# Tuning a nanobody against a HEPN domain protein

The target is a HEPN domain-containing protein from the Patescibacteria group: MKNYENLNPTKEEITTLIESAEGRIKSAKVLLKEQQYRDAISRSYYAFLDAAKALLLTKGKTAKTHEGVLSLFGLEFGKSGEVPKELFRFYKRVKKDREEADYEFLRKFSKSETEEAIKMAEKFVSFIGKKIET

The starting binder is a nanobody, numbered sequentially along its chain: QVQLQESGGGLVQAGGSLRLSCAVSGSIISNFDMDWYRQAPGKQRELVASLLDENIIFYADSVKGRFTITRDNAKNTVYLQMNSLKPEDTAVYYCHARDTTSRSWSDAPDYWGQGTQVTVSS

Folding the sequences together gives this model.
Amino acid sequence: MKNYENLNPTKEEITTLIESAEGRIKSAKVLLKEQQYRDAISRSYYAFLDAAKALLLTKGKTAKTHEGVLSLFGLEFGKSGEVPKELFRFYKRVKKDREEADYEFLRKFSKSETEEAIKMAEKFVSFIGKKIET
Amino acid sequence: QVQLQESGGGLVQAGGSLRLSCAVSGSIISNFDMDWYRQAPGKQRELVASLLDENIIFYADSVKGRFTITRDNAKNTVYLQMNSLKPEDTAVYYCHARDTTSRSWSDAPDYWGQGTQVTVSS
């Protein structure tokens, strides 16, 4: 009767996105040790993106662009208070850092700035992972 | 030097409306996360509303559905539209800005206005 509970593509997508987010944090930490700060910031940003997509899928929502994901995430979880304001500040900040890393070739990132981005990504992904499990 | 100037406070009867303004000088308002706080006599200062982005807005539960925070980039000003005012909304209202452009997140400066009094009579 319930033999189809294992056939849940959305649940598989959600799990894959969280695992990808966690993997991006691990990669960012390796890149930090290798003093590859711009790349570490990029990986930290994609951890936010994957985790945000995962949480949106729990509401049946998707977006096609990075800006669309952030906007929809804010609409779905910001006003409701389901996601703390500080995590939105982290998401906005690391998204801005990644944009600078990609498009401002004279912008140099310090170890300290990169460590902050990784810590922000860890807090965000941890919160989202726990929220999905409940 | 960044400065925040509130205006629009005053005395209003319960059920009335006020619009508070906070003009930012010395920088572009889009460089900041903008907040409204209030402090009533004998109480701790509390967050009323935050605008992080057009689609990332927060309200205290006590004001949801009655207050609206908006931003006008051309006028370099953030607003708090306050409707259906109650005597418990009586407080000094403060504008607050946190810089989002600092290279160090932990060292990012923040700024406060002087406050504007809102008094709601029954």

Every structure and outcome here is computed, and none comes from a measurement.

## The CDR loops along the target's basic helix

What does L52Y+T100D do to the starting design? In the binder's CDR2, L52 rests against target K85, F88, R89 and K92, with a backbone hydrogen bond to K92. In CDR3, T100 only grazes target R93 and K96. The result is a large predicted loss, with no reliable placement of the binder. Tyrosine may be too bulky for the space leucine fills.

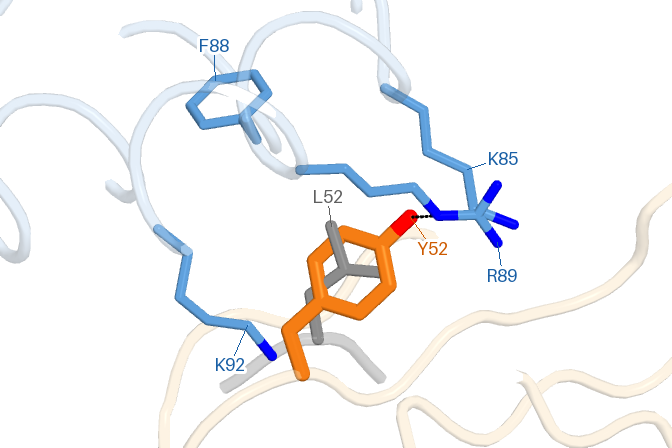
L52Y beside target K85, F88, R89 and K92, with the old side chain gray, the new one orange and target residues blue. Each close-up shows one of several predicted models, with close polar atoms joined by dashes; the text counts only contacts that most of the models share.

How does the same tyrosine fare in L52Y+R103P? The binder's R103, in CDR3, makes a backbone hydrogen bond to target R93 and lies against the like-charged target R107. Predicted binding is again sharply reduced, and no convincing complex forms. The shared tyrosine is a suspect, though proline could also distort CDR3.

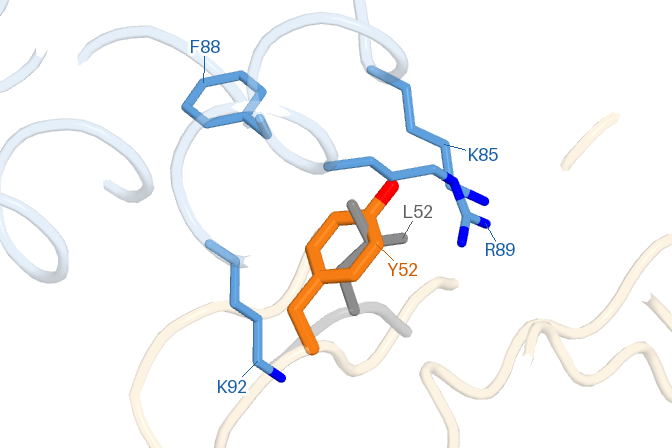
L52Y among target K85, F88, R89 and K92.

What about D33N+T101S? The binder's D33, in CDR1, forms salt bridges with target R89 and K92, while T101 in CDR3 brushes target K96. The calculation strongly disfavors the pair and leaves the binding mode uncertain. Asparagine keeps roughly the shape of aspartate but drops the charge, which probably matters opposite such a positive surface.

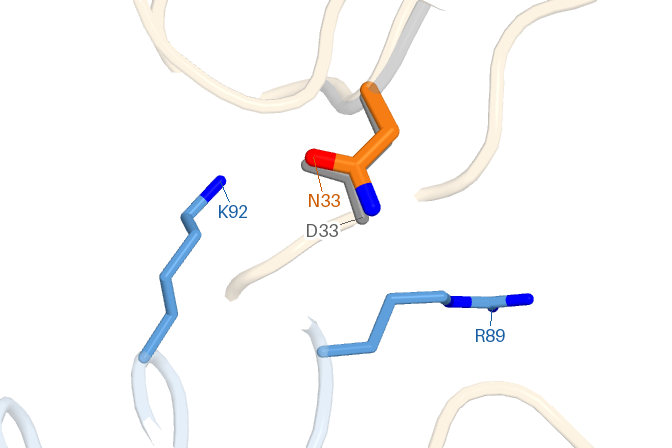
D33N overlaid on the earlier pose, with target R89 and K92.

What happens with L52I+W105R? Binder L52 sits against the target's K85-to-K92 stretch, and W105 in CDR3 lies on target R89, R93 and M120, with a backbone hydrogen bond to target E116. The predicted loss is large, and the binder finds no clear seat. Arginine among the target's arginines would plausibly be repelled, and isoleucine's different branching may also fit poorly.

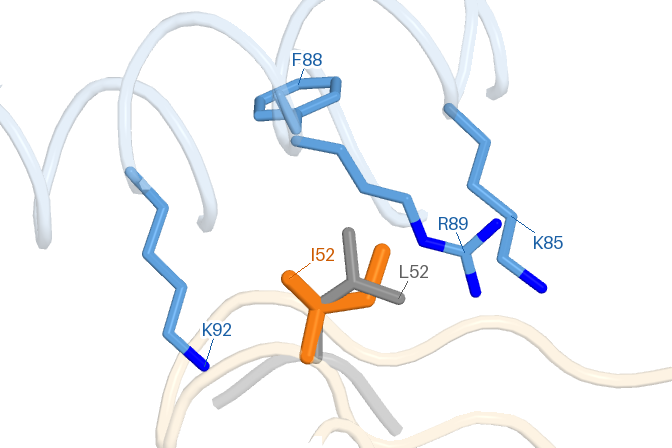
L52I with target K85, F88, R89 and K92.

How does S102A+W105F compare? The binder's S102, in CDR3, makes a backbone hydrogen bond to target R93, which W105 also covers. This design is favored by the calculation and becomes the best design so far. Both positions keep their backbone hydrogen bonds, and F105 holds on to target R89, R93 and M120 while adding F90. The smaller ring may settle better against the helix, although the alanine could share the credit.

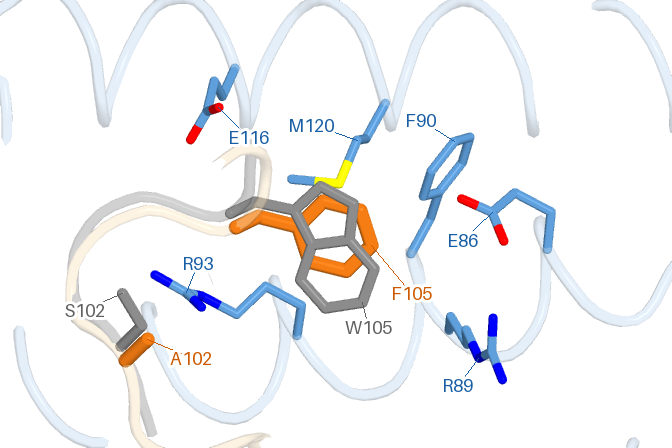
W105F and S102A with target E86, R89, F90, R93, E116 and M120.

## CDR2 and CDR3 on either side of the helix

With S102A+W105F carried forward, what does I57T+R103E bring? Binder I57, in CDR2, skims target G78 and K79. Besides meeting target R93 and R107, binder R103 now hydrogen bonds to the backbone of target K108 and forms a salt bridge with target E113. Predicted binding falls steeply. The binder shifts, neither new residue keeps a stable contact, and its L52 and I56 part from target K85 and K92, respectively. Reversing the charge likely turns attraction to E113 into repulsion.

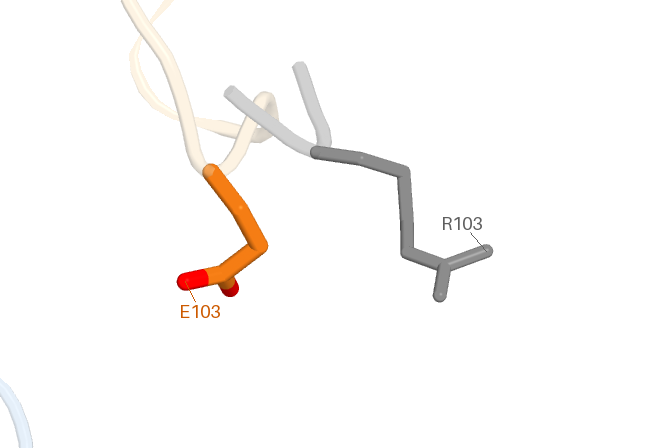
R103E, with the old binder overlaid on the new pose and no target residue near enough to draw.

What does the calculation make of L52F+I56K? Both sit in CDR2, where L52 and I56 share target F88 and K92, and I56 also reaches target L70. It strongly disfavors the design and gives no dependable pose. Phenylalanine may crowd position 52, while lysine brings a positive charge to a greasy patch beside target K92.

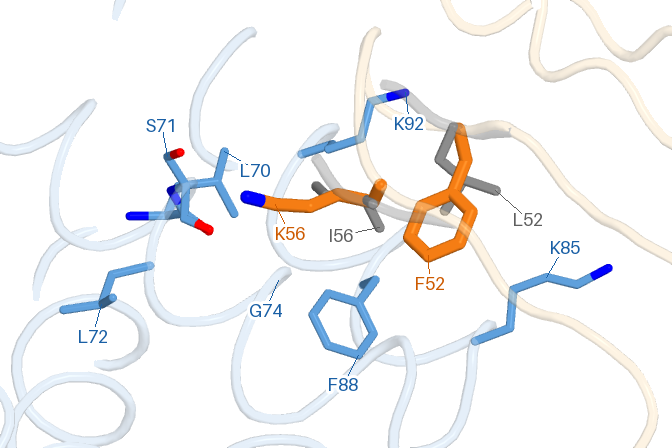
L52F and I56K overlaid on the earlier pose, with target L70, S71, L72, G74, K85, F88 and K92.

And I56H+S104N? Binder I56 leans on target L70, F88 and K92, while S104 in CDR3 only just reaches target R93 and E116. Predicted binding is improved, making this the best design so far. H56 stays against target L70 and F88 and hydrogen bonds to the L70 backbone, and N104 hydrogen bonds to target S112 and E116.

Nearby, target K92 switches its salt bridge from binder D33 to D53 and loses its backbone hydrogen bond with binder L52, while binder N55 leaves target L75. The new polar contacts plausibly outweigh these losses, but the effects of the two substitutions cannot be separated.

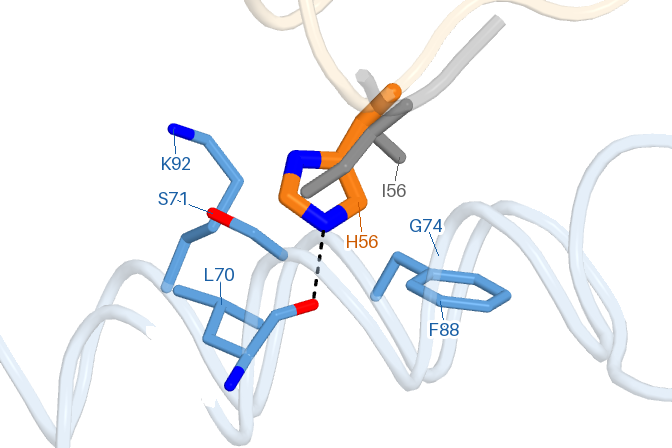
I56H with target L70, S71, G74, F88 and K92.

## Around target K85, F88 and K92

With I56H+S104N also in place, how does F58D+T101G do? The binder's F58, in CDR2, lies across target G78, K85 and F88, whereas T101 has only a glancing contact with target K96. There is a large predicted loss and no well-defined complex. Aspartate probably cannot replace the ring's packing, even near a lysine, and glycine may loosen CDR3.

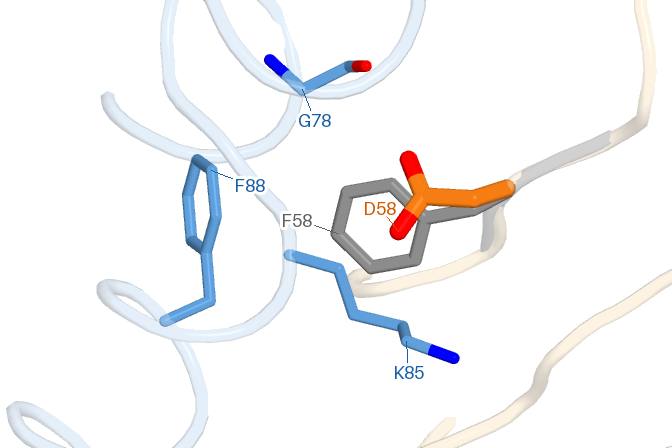
F58D overlaid on the earlier pose, with target G78, K85 and F88.

What follows from D53N+N104S? Binder D53, in CDR2, pairs with target K92, and N104 hydrogen bonds to target S112 and E116. Predicted binding is greatly reduced, and the binder's position becomes uncertain. Earlier designs dock with serine at 104, which points toward the lost charge at 53 without proving it.

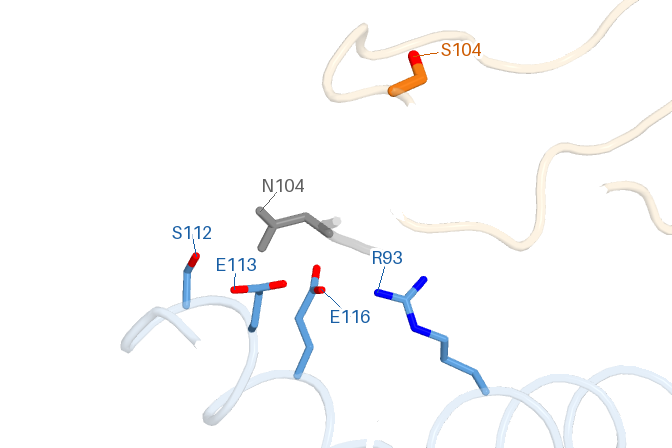
N104S overlaid on the earlier pose, with target R93, S112, E113 and E116.

How about D53V+H56F? These replace the binder's salt bridge partner for target K92 and the histidine against target L70 and F88. The design is heavily disfavored by the calculation. V53 hardly meets K92, and F56 contacts target L70, G74, F88 and K92 but cannot make histidine's hydrogen bond. Binder D33 regains K92, yet L52 loses target F88 and N55 loses its hydrogen bond to target S71. Nonpolar packing seems a poor trade for the polar contacts here.

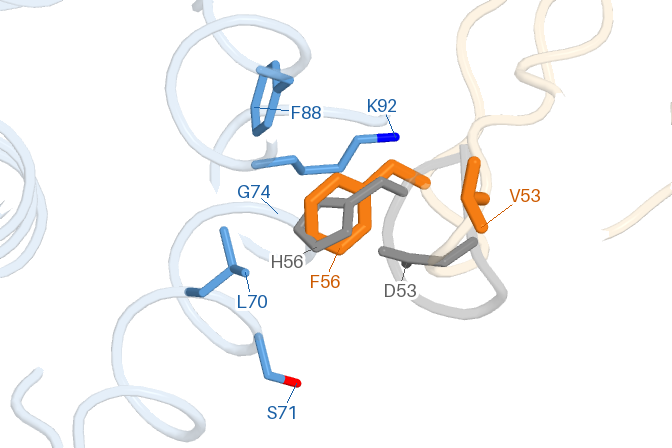
H56F and D53V with target L70, S71, G74, F88 and K92.

What is the effect of S50Y+T101W? The binder's S50, in CDR2, nestles against target K85 and hydrogen bonds to it, while T101 lightly touches target K96. The predicted loss is large, with no trustworthy pose. Tyrosine likely overfills the space beside K85, though tryptophan adds bulk too.

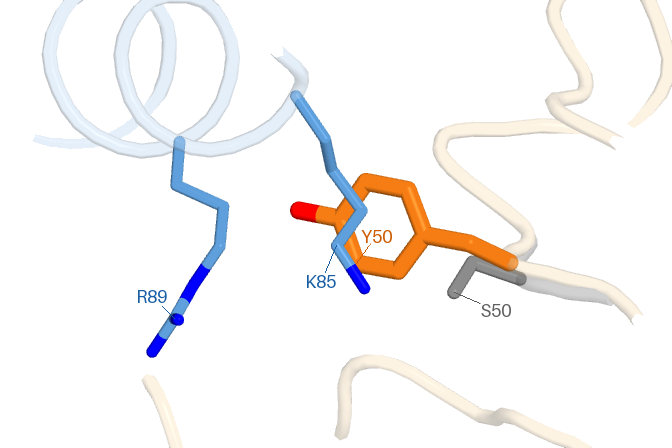
S50Y overlaid on the earlier pose, with target K85 and R89.

## Toward target E116 and S71

Where does D53T+N104Y lead? Binder D53 bridges to target K92, and N104 bonds with target S112 and E116. Predicted binding drops far below that of the best design so far, and no clear binding mode emerges. Every design that removes D53 does badly, suggesting that its charge matters, but each carries another substitution. Here tyrosine may also disrupt the hydrogen bonds at 104.

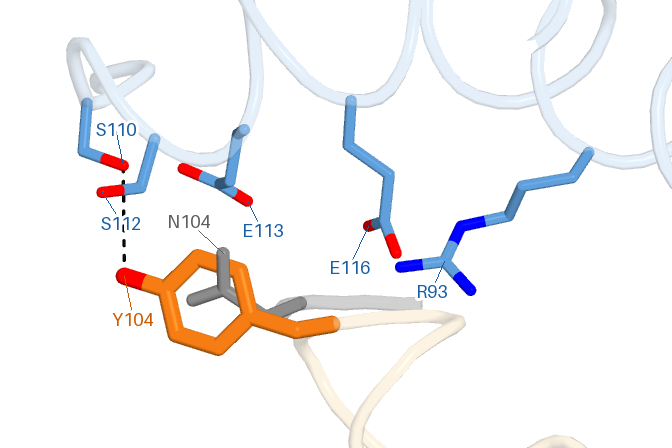
N104Y with target R93, S110, S112, E113 and E116.

What does H56S+R98W change? Binder H56 sits on target L70 and F88, while R98 in CDR3 presses against target R89 despite their like charges. The calculation strongly disfavors the pair. S56 merely brushes target K92, W98 scarcely reaches R89, and binder N104 loses its hydrogen bond to target E116. Any relief from repulsion is apparently outweighed by the lost contacts.

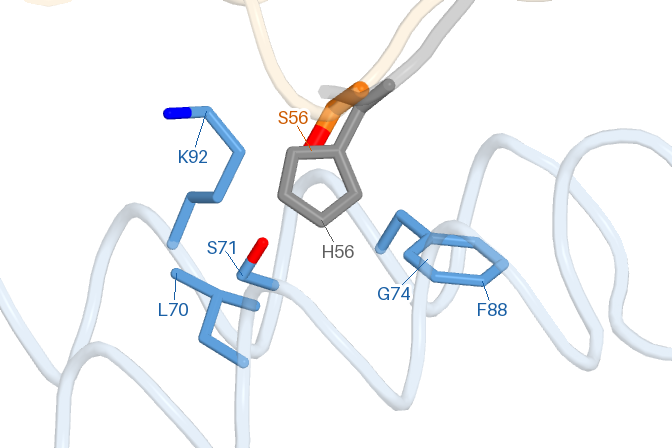
H56S with target L70, S71, G74, F88 and K92.

How does N55E+D110Q fare? The binder's N55, in CDR2, rests on target S71 and hydrogen bonds to it, while D110 in CDR3 has no lasting target contact. The answer is a predicted gain, and both substitutions are kept. E55 retains the hydrogen bond but not the packing, and Q110 likewise has no stable partner on the target. The contacts do not explain the gain.

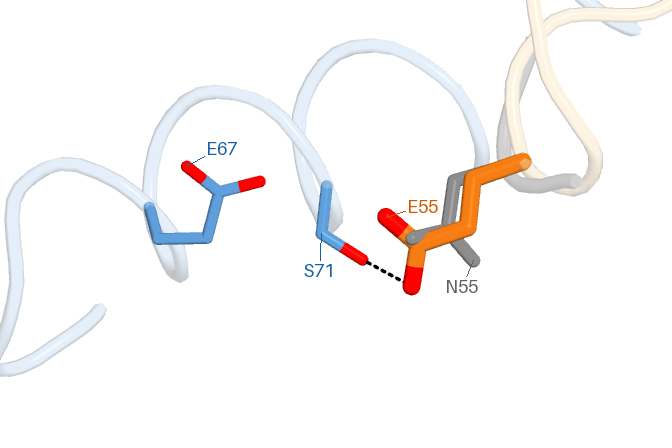
N55E with target E67 and S71.

## The whole interface

The best design overall carries N55E+I56H+S102A+S104N+W105F+D110Q, with a confidently modelled interface and a large predicted gain over the start.

Its sequence is: QVQLQESGGGLVQAGGSLRLSCAVSGSIISNFDMDWYRQAPGKQRELVASLLDEEHIFYADSVKGRFTITRDNAKNTVYLQMNSLKPEDTAVYYCHARDTTARNFSDAPQYWGQGTQVTVSS

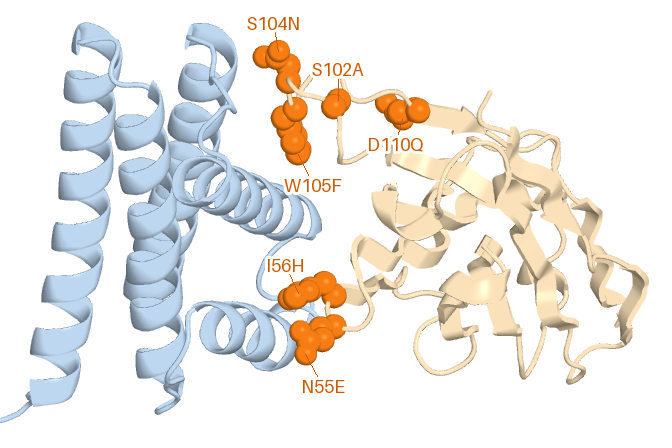
The final complex, with the target pale blue, the binder pale orange and side chains that differ from the start as orange spheres.

Because the substitutions come in pairs, the preferences at single positions are inferences. The predictions favor aspartates at binder positions 33 and 53, facing target R89 and K92. Around target K85 and F88, they favor a small serine at 50, leucine at 52 and an aromatic ring at 58. Position 56 suits histidine, which both packs and hydrogen bonds at target L70, and 55 suits a polar partner for target S71.

In CDR3, the predictions favor arginine at 103 for target E113, asparagine at 104 for target S112 and E116, and phenylalanine at 105 against target R89, F90, R93 and M120. Binder A102 and S106 add backbone hydrogen bonds to target R93 and E116, respectively. The changes to avoid in the binder appear to be extra bulk at 50 or 52, loss of the acids at 33 or 53, charge reversal at 103, a positive charge at 56 or 105, and an acid in place of the ring at 58.